# Mutations in a minibinder against a Vibrio nigripulchritudo DUF2913 family protein

Target, a DUF2913 family protein from Vibrio nigripulchritudo: MSPRRELSYHQTLSELVCHALLHLLSHVSMRSRFVPTATRNDILVKYLKPRLRDPALSSVKKDIKSMIATGRHSTGNLERKLYAIQDLAAKAVARPMDKLCSVLEHLQQHNGIDSQVFSQGKLPKPNVVYLMESDIETTVASFVSGSSPIPLLVTPSSVNAVTSSLEKLGGVSVKMKGPLPQYELERLDLHL

Starting binder: MASLSELDEEILSKAERVRNSLRSNRDLKRAFKRAISRLVDEYEDLLSDEAIEEVARIIEEMER

This is the structural model for those sequences.
């Protein structure tokens, strides 16, 4: 059993719960001042039922069935159940943005390795980690750890310093993805 | 006296993290700030007015 497999289950559950709650809030914020619990349950059940057929959610299919059962119970409060799951999942899976910021702070504090936004017009510097702005945006928009790695772009001379530093930090892993010769950079994939 | 929702708290936490982190890197901090602003815009209808105002205040502090 690998830590990555267990994290994937918790990530999948957290993402599902987050999206279901956002779906609910989008419906209730646009309707009336008050939406009773039974109506909130129905909105959530209608969101969850199609997800029983989603292959990407197979690992949480049993959880989806349990959520639907709660929302169909005459005294159930599915919204409250989802918030409780979200709170527990947040304690189990650190937010991607917080993990990224911690990684960048560690590199700076312990190794003097700076971080910058990648820019095609500029010659890359050693001891700097470059991030694509689009990857920053995706990471900030994520409420739970995603399955997609975050590309870190570094000069070839900086690869060993960055990989060694991240191995010491722990709780993350780094995979070498190879050179980007026209930018004089190497791609490292950070897995949070 | 509306309490902050989980979504309010999550987005506020992201804004506060950017303000408190990356202090030596204006360009990186600016990219994170733009990403936070886009996130607030995406969820504007779901966020409380209090959370939107507080994020705006945090972003303004970062521009000093």
């Amino acid at each position: 059993m690998s830590p990555r497999r267990e994290l994937s289950y918790h990530q999948t559950l957290s993402e599902l719960v987050c999206h279901a709650l956002l779906h609910l809030l989008s419906h209730v914020s646009m309707r009336s001042r008050f939406v009773p619990t039974a109506t909130r349950n129905d909105i959530l059940v209608k969101y969850l039922k199609p997800r029983l057929r989603d292959p990407a959610l197979s690992s949480v299919k049993k959880d989806i069935k349990s959520m639907i059962a709660t929302g169909r119970h005459s005294t159930g409060n599915l919204e409250r159940k989802l918030y409780a799951i979200q709170d527990l999942a947040a304690k189990a899976v650190a937010r991607p943005m917080d993990k990224l910021c911690s990684v960048l702070e560690h590199l700076q504090q312990h190794n003097g390795i700076d971080s910058q936004v990648f820019s095609q017009g500029k010659l890359p510097k050693p001891n700097v980690v470059y991030l694509m702005e689009s990857d920053i945006e995706t990471t900030v928009a994520s409420f739970v750890s995603g399955s997609s790695p975050i590309p870190l772009l570094v000069t070839p001379s900086s690869v060993n310093a960055v990989t060694s530093s991240l191995e010491k930090l722990g709780g993350v892993s780094v995979k070498m993805k190879g050179p980007l010769p026209q930018y004089e950079l190497e791609r490292l994939d950070l897995h949070l | 006296m509306a309490s902050l929702s989980e979504l309010d708290e999550e987005i506020l936490s992201k804004a506060e993290r950017v303000r408190n982190s990356l202090r030596s890197n204006r360009d990186l901090k600016r990219a994170f700030k733009r990403a936070i602003s886009r996130l607030v815009d995406e969820y504007e209808d779901l966020l409380s007015d209090e959370a939107i105002e507080e994020v705006a205040r945090i972003i303004e502090e970062m521009e000093r």

All structures and outcomes below were computed, not measured in an assay.

## 1. I11→W and D45→M

After I11→W and D45→M, the binder was predicted to hold the target far more loosely than the running best, the starting design. Binder I11, in helix 1, had only grazed target F143, and D45, in helix 2, had no stable contact. The mutant could not be placed reliably. Tryptophan may have been too bulky, but the old contacts explained little.

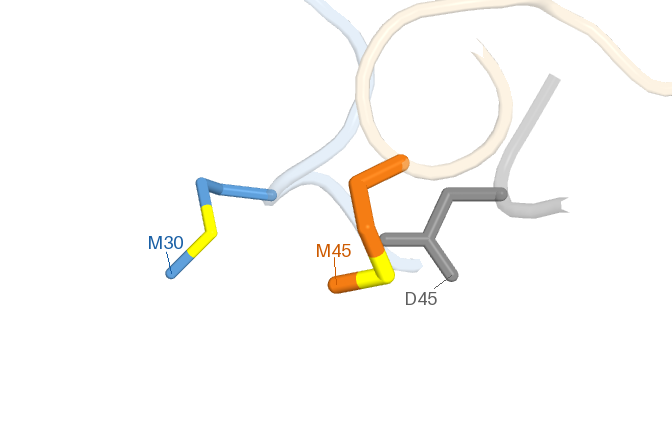
D45→M with target M30, showing the old side chain in gray, the new one in orange and the target in blue. Dashes in these pictures mark polar contacts in a single prediction; some don't hold up in repeat predictions, and the text doesn't count them.

## 2. S21→L and A35→L

The predicted effect of S21→L with A35→L was strongly unfavorable for binding, and no dependable complex emerged. Binder loop residue S21 had touched target C101 and hydrogen-bonded to E105, while A35, in helix 2, lay against target E137 and V140. Leucine cannot form that hydrogen bond and may have crowded either site.

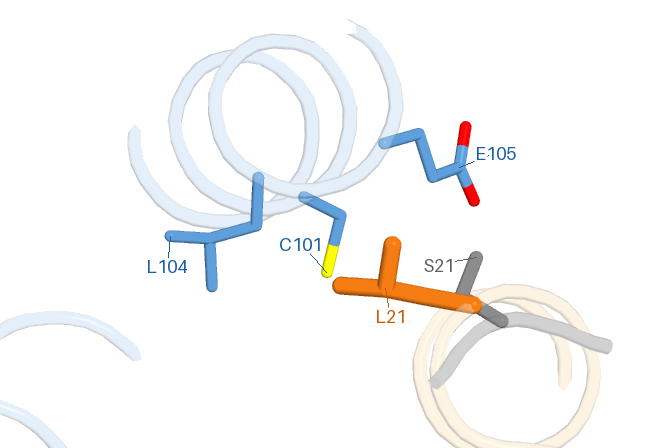
S21→L laid onto the earlier pose, with target C101, L104 and E105.

## 3. E10→R and S21→D

With E10→R and S21→D, recognition of the target was expected to deteriorate sharply. Binder E10, in helix 1, had packed against target F143 and formed a salt bridge with R95. The mutant's binding mode was unresolved, but repulsion was a plausible cause: the mutations would set arginine beside target R95 and aspartate beside target E105.

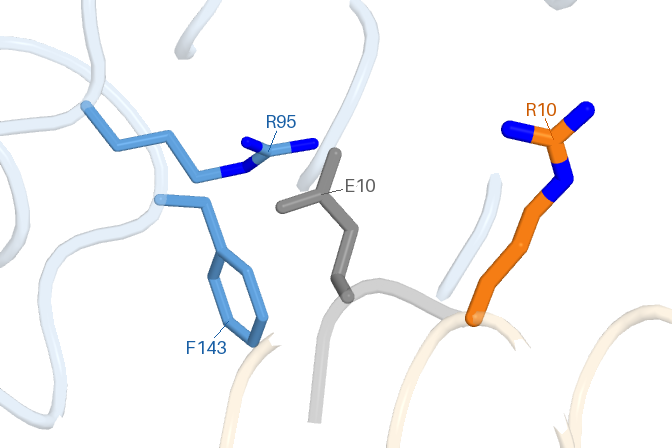
E10→R laid onto the earlier pose, with target R95 and F143.

## 4. K14→S and L46→I

After K14→S and L46→I, the modelled hold was much looser than that of the running best, with no reliable placement. Binder K14, in helix 1, had lain against target M97 and F143 and hydrogen-bonded to the backbone of V140 and S142. L46, in helix 2, had no lasting contact. Serine was probably too short to cover the nonpolar surface under K14.

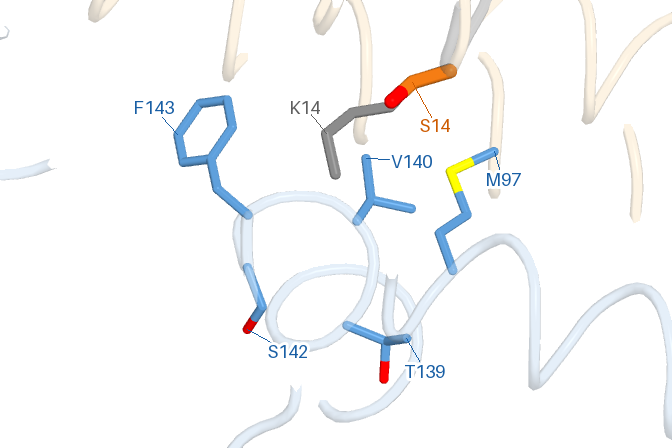
K14→S laid onto the earlier pose, with target M97, V140, S142 and F143.

## 5. D27→N and I36→Y

D27→N with I36→Y was computed to be highly unfavorable for binding. In binder helix 2, D27 had brushed target V117 and I36 had rested on target V140. The mutant's position remained uncertain. A large tyrosine may have fitted poorly beside V140, although the lost charge at 27 could also have mattered.

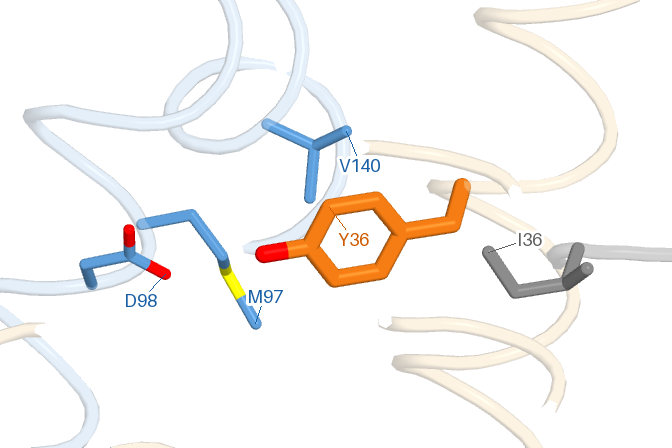
I36→Y with target M97, D98 and V140.

## 6. R17→S and F32→L

With R17→S and F32→L, predicted recognition fell steeply, leaving no credible complex. Binder R17, in helix 1, had packed against target M97 and C101, formed salt bridges with D98 and E105, and hydrogen-bonded to S102. Binder F32, in helix 2, had covered target M97, I136 and V140. Both replacements were smaller, so lost charge pairing, lost hydrophobic packing or both may have been responsible.

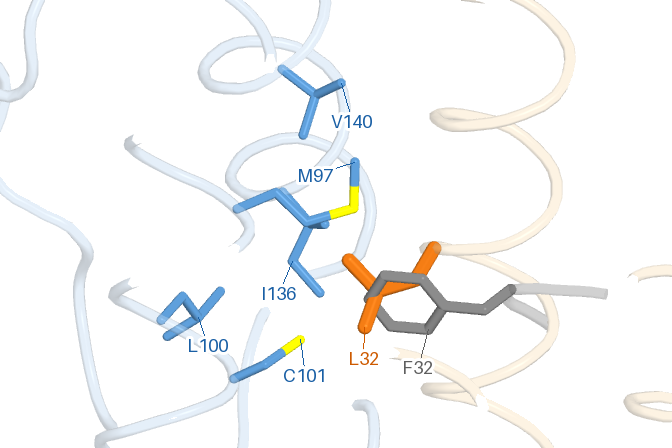
F32→L with target M97, L100, C101, I136 and V140.

## 7. L7→A and K14→L

After L7→A and K14→L, the binder was predicted to grip far more weakly than the running best and could not be positioned with confidence. Both original helix 1 residues had contacted target F143. Alanine offers less packing surface, and leucine, though nonpolar, may have had the wrong shape for the space by target M97 and F143.

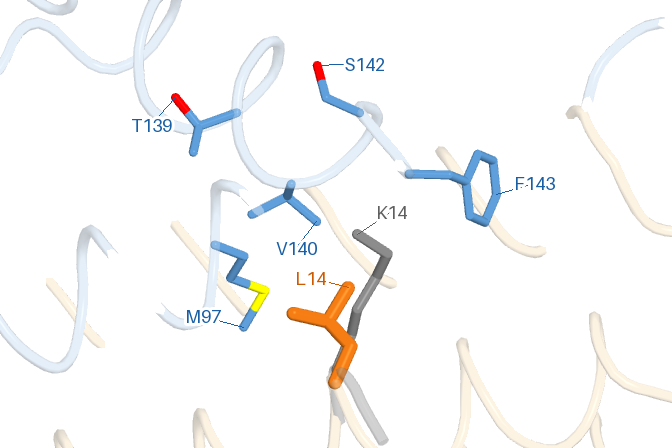
K14→L laid onto the earlier pose, with target M97, V140, S142 and F143.

## 8. A2→L and E42→K

A2→L with E42→K was predicted to favor binding, and this mutant became the running best. Neither binder position, 2 in the N-terminal loop or 42 in helix 2, touched the target consistently before or after. The contacts did not explain the gain.

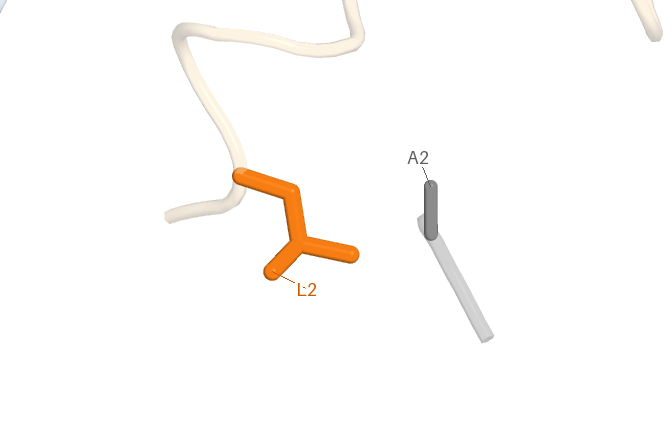
A2→L with the old binder laid onto the new pose and no target residue close enough to draw.

## 9. K14→I and L22→F

With K14→I and L22→F, recognition was expected to improve, and both mutations were carried forward. Binder I14 kept the packing against target M97 and F143 but gave up lysine's backbone hydrogen bonds and V140 contact. In the binder loop, F22 retained leucine's contact with target L104 and also reached M97.

The binder shifted: its S13 hydrogen-bonded to target R95 and its L28 met V117, while its L7 and E10 left F143. Fuller hydrophobic coverage of target M97 may have helped. Because leucine at 14 had accompanied a large loss, either side-chain shape or the partner mutation probably made the difference.

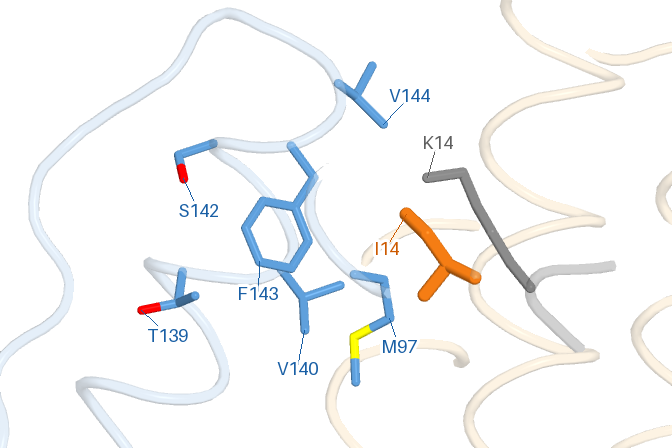
K14→I with target M97, V140, S142, F143 and V144.

## 10. D27→L and L39→E

After D27→L and L39→E, the computed hold was far looser than that of the running best. In binder helix 2, L27 only skimmed target V117, where D27 had packed. Binder E39 kept leucine's contact with target A141 but lost V144, suggesting that a carboxylate suited this nonpolar patch poorly. The binder's S13 hydrogen bond to R95 and I14 contact with F143 also disappeared.

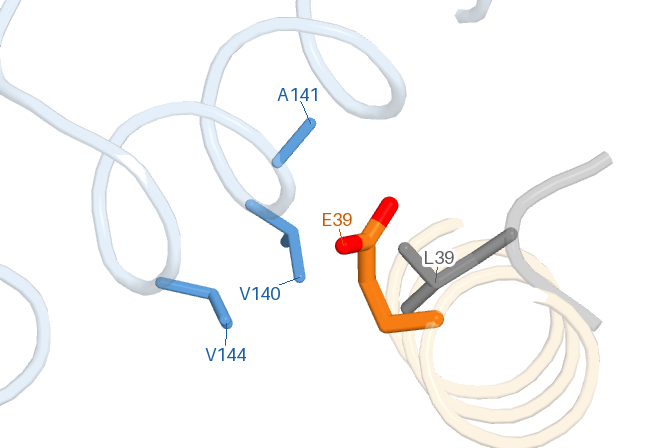
L39→E with target V140, A141 and V144.

## 11. S13→K and L28→I

The modelled effect of S13→K with L28→I was unfavorable for binding. In binder helix 1, K13 replaced a hydrogen bond to target R95 with a nearby like charge. In helix 2, I28 stayed on target S115 but exchanged V117 for Q116.

The binder moved, gaining hydrogen bonds to target S102, E105 and the V117 backbone, while its F22 left M97 and its L39 and Y43 left V144. Repulsion and lost packing apparently outweighed the new bonds.

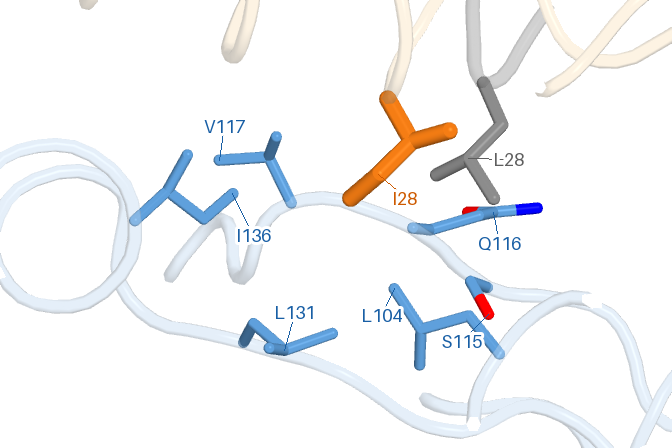
L28→I with target L104, S115, Q116 and V117.

## 12. R17→K and A31→K

With R17→K and A31→K, predicted recognition deteriorated greatly. Binder K17 retained only the contact with target C101, losing M97 and the salt bridges to D98 and E105. In helix 2, binder K31 gained a salt bridge to target E133 and packing on V117, but the complex rearranged and binder I14 and F22 both left M97. Together with the R17→S mutant, this suggested that the site needed arginine's reach and broad guanidinium group, not merely a positive charge.

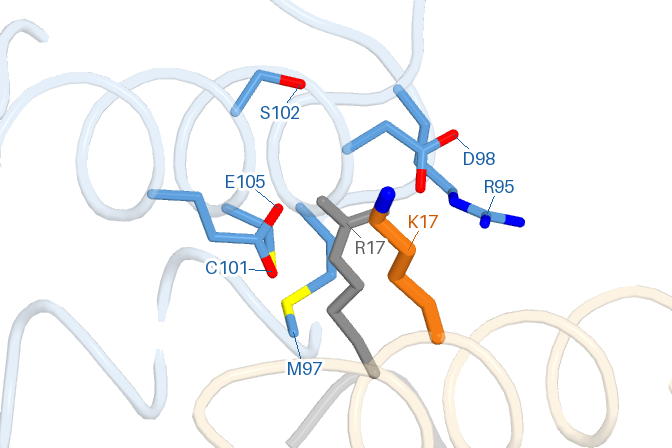
R17→K with target M97, D98, C101, S102 and E105.

## 13. L7→F and E10→R

After L7→F and E10→R, the binder was expected to hold on more loosely than the running best. Binder F7 packed against target V144, as leucine had. Binder R10 lost the salt bridge to target R95, instead touching V93 and V144 and hydrogen-bonding to the V144 backbone. The binder shifted, breaking its S13 hydrogen bond to R95 and its R17 salt bridge to E105. Both mutants carrying E10→R were thus consistent with a preference for an acid near target R95.

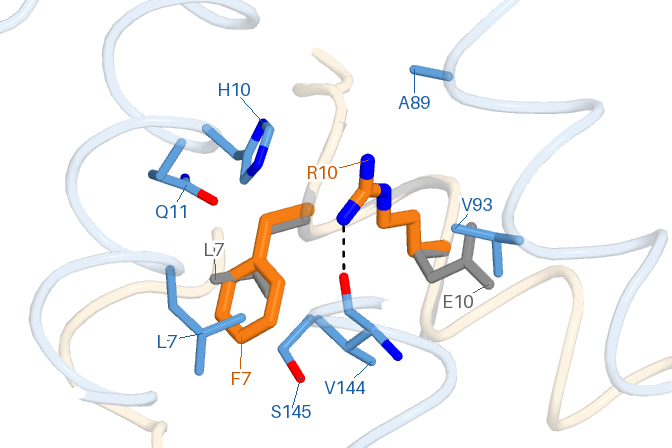
E10→R and L7→F with the old binder laid onto the new pose, showing target residues including A89, V93, V144 and S145.

## 14. S5→E and Y43→K

S5→E with Y43→K was predicted to be favorable for binding, and the mutant became the running best. Binder position 5, in helix 1, made no consistent contact in either form. In helix 2, K43 scarcely reached target V144, on which tyrosine had rested. Binder E10 gained packing on V144 and L39 on V140, while S13 lost its hydrogen bond to R95. The benefit may have been indirect, as neither new side chain gained a contact.

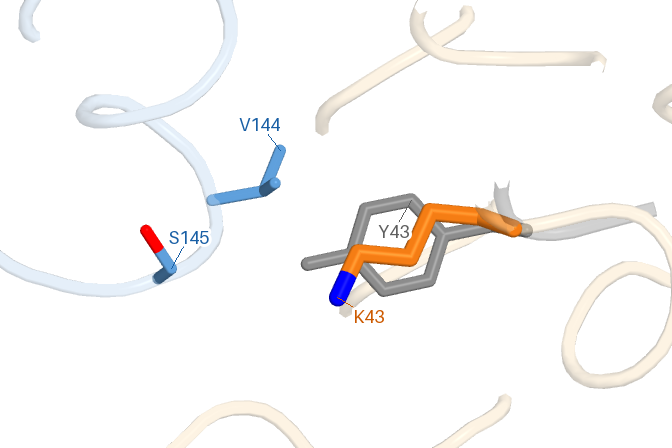
Y43→K with target V144 and S145.

## 15. F22→E and I36→V

With F22→E and I36→V, recognition was computed to decline drastically, and no trustworthy complex was obtained. Binder F22 had covered target M97, C101 and L104, whereas I36 had only grazed V140. Placing glutamate on that hydrophobic patch, close to target E105, was the likelier cause, though it was not tested alone.

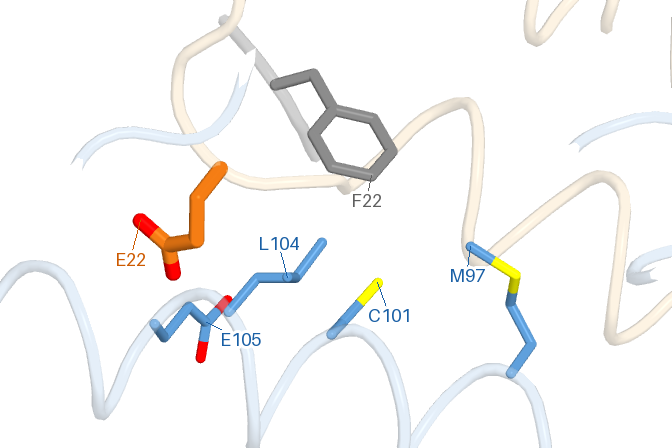
F22→E laid onto the earlier pose, with target M97, C101, L104 and E105.

## Final design and target preferences

The best design was mutant 14, carrying A2→L, S5→E, K14→I, L22→F, E42→K and Y43→K. It was predicted to bind far better than the starting design, with a confidently modelled interface in which binder L2 now reached target V144 and binder E6 paired with target R4.

Final binder: MLSLEELDEEILSIAERVRNSFRSNRDLKRAFKRAISRLVDKKEDLLSDEAIEEVARIIEEMER

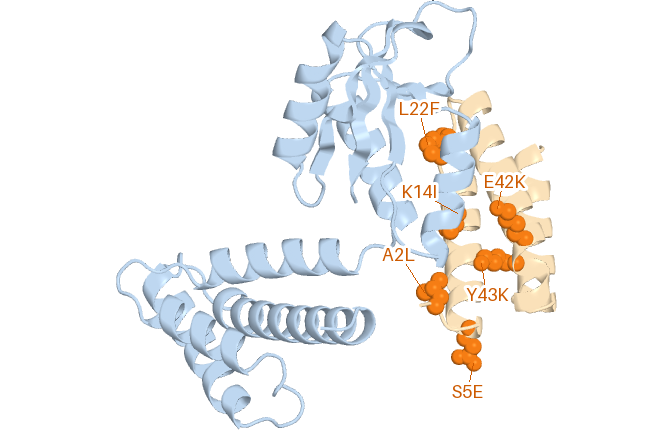
The final complex, with the target pale blue, the binder pale orange and side chains that differ from the start as orange spheres.

Because mutations came in pairs, preferences at single positions remain inferences. The predictions favored a hydrophobic center, with binder I14, V18, F22 and F32 around target M97 and the aromatic rings extending to L104, L100, I136 and V140. They also favored leucine at binder 28 against target V117, leucine at 39 against V140, A141 and V144, and a small alanine at 35.

Around this center, the favored design matched charges: binder R17 with target D98 and E105, binder E10 with target R95, and binder R34 and R38, never varied, with target E133 and E137. The predictions argued against positive residues at binder 10 or 13, acids at 21, 22 or 39, shorter side chains at 17, and added bulk at 21, 35 or 36.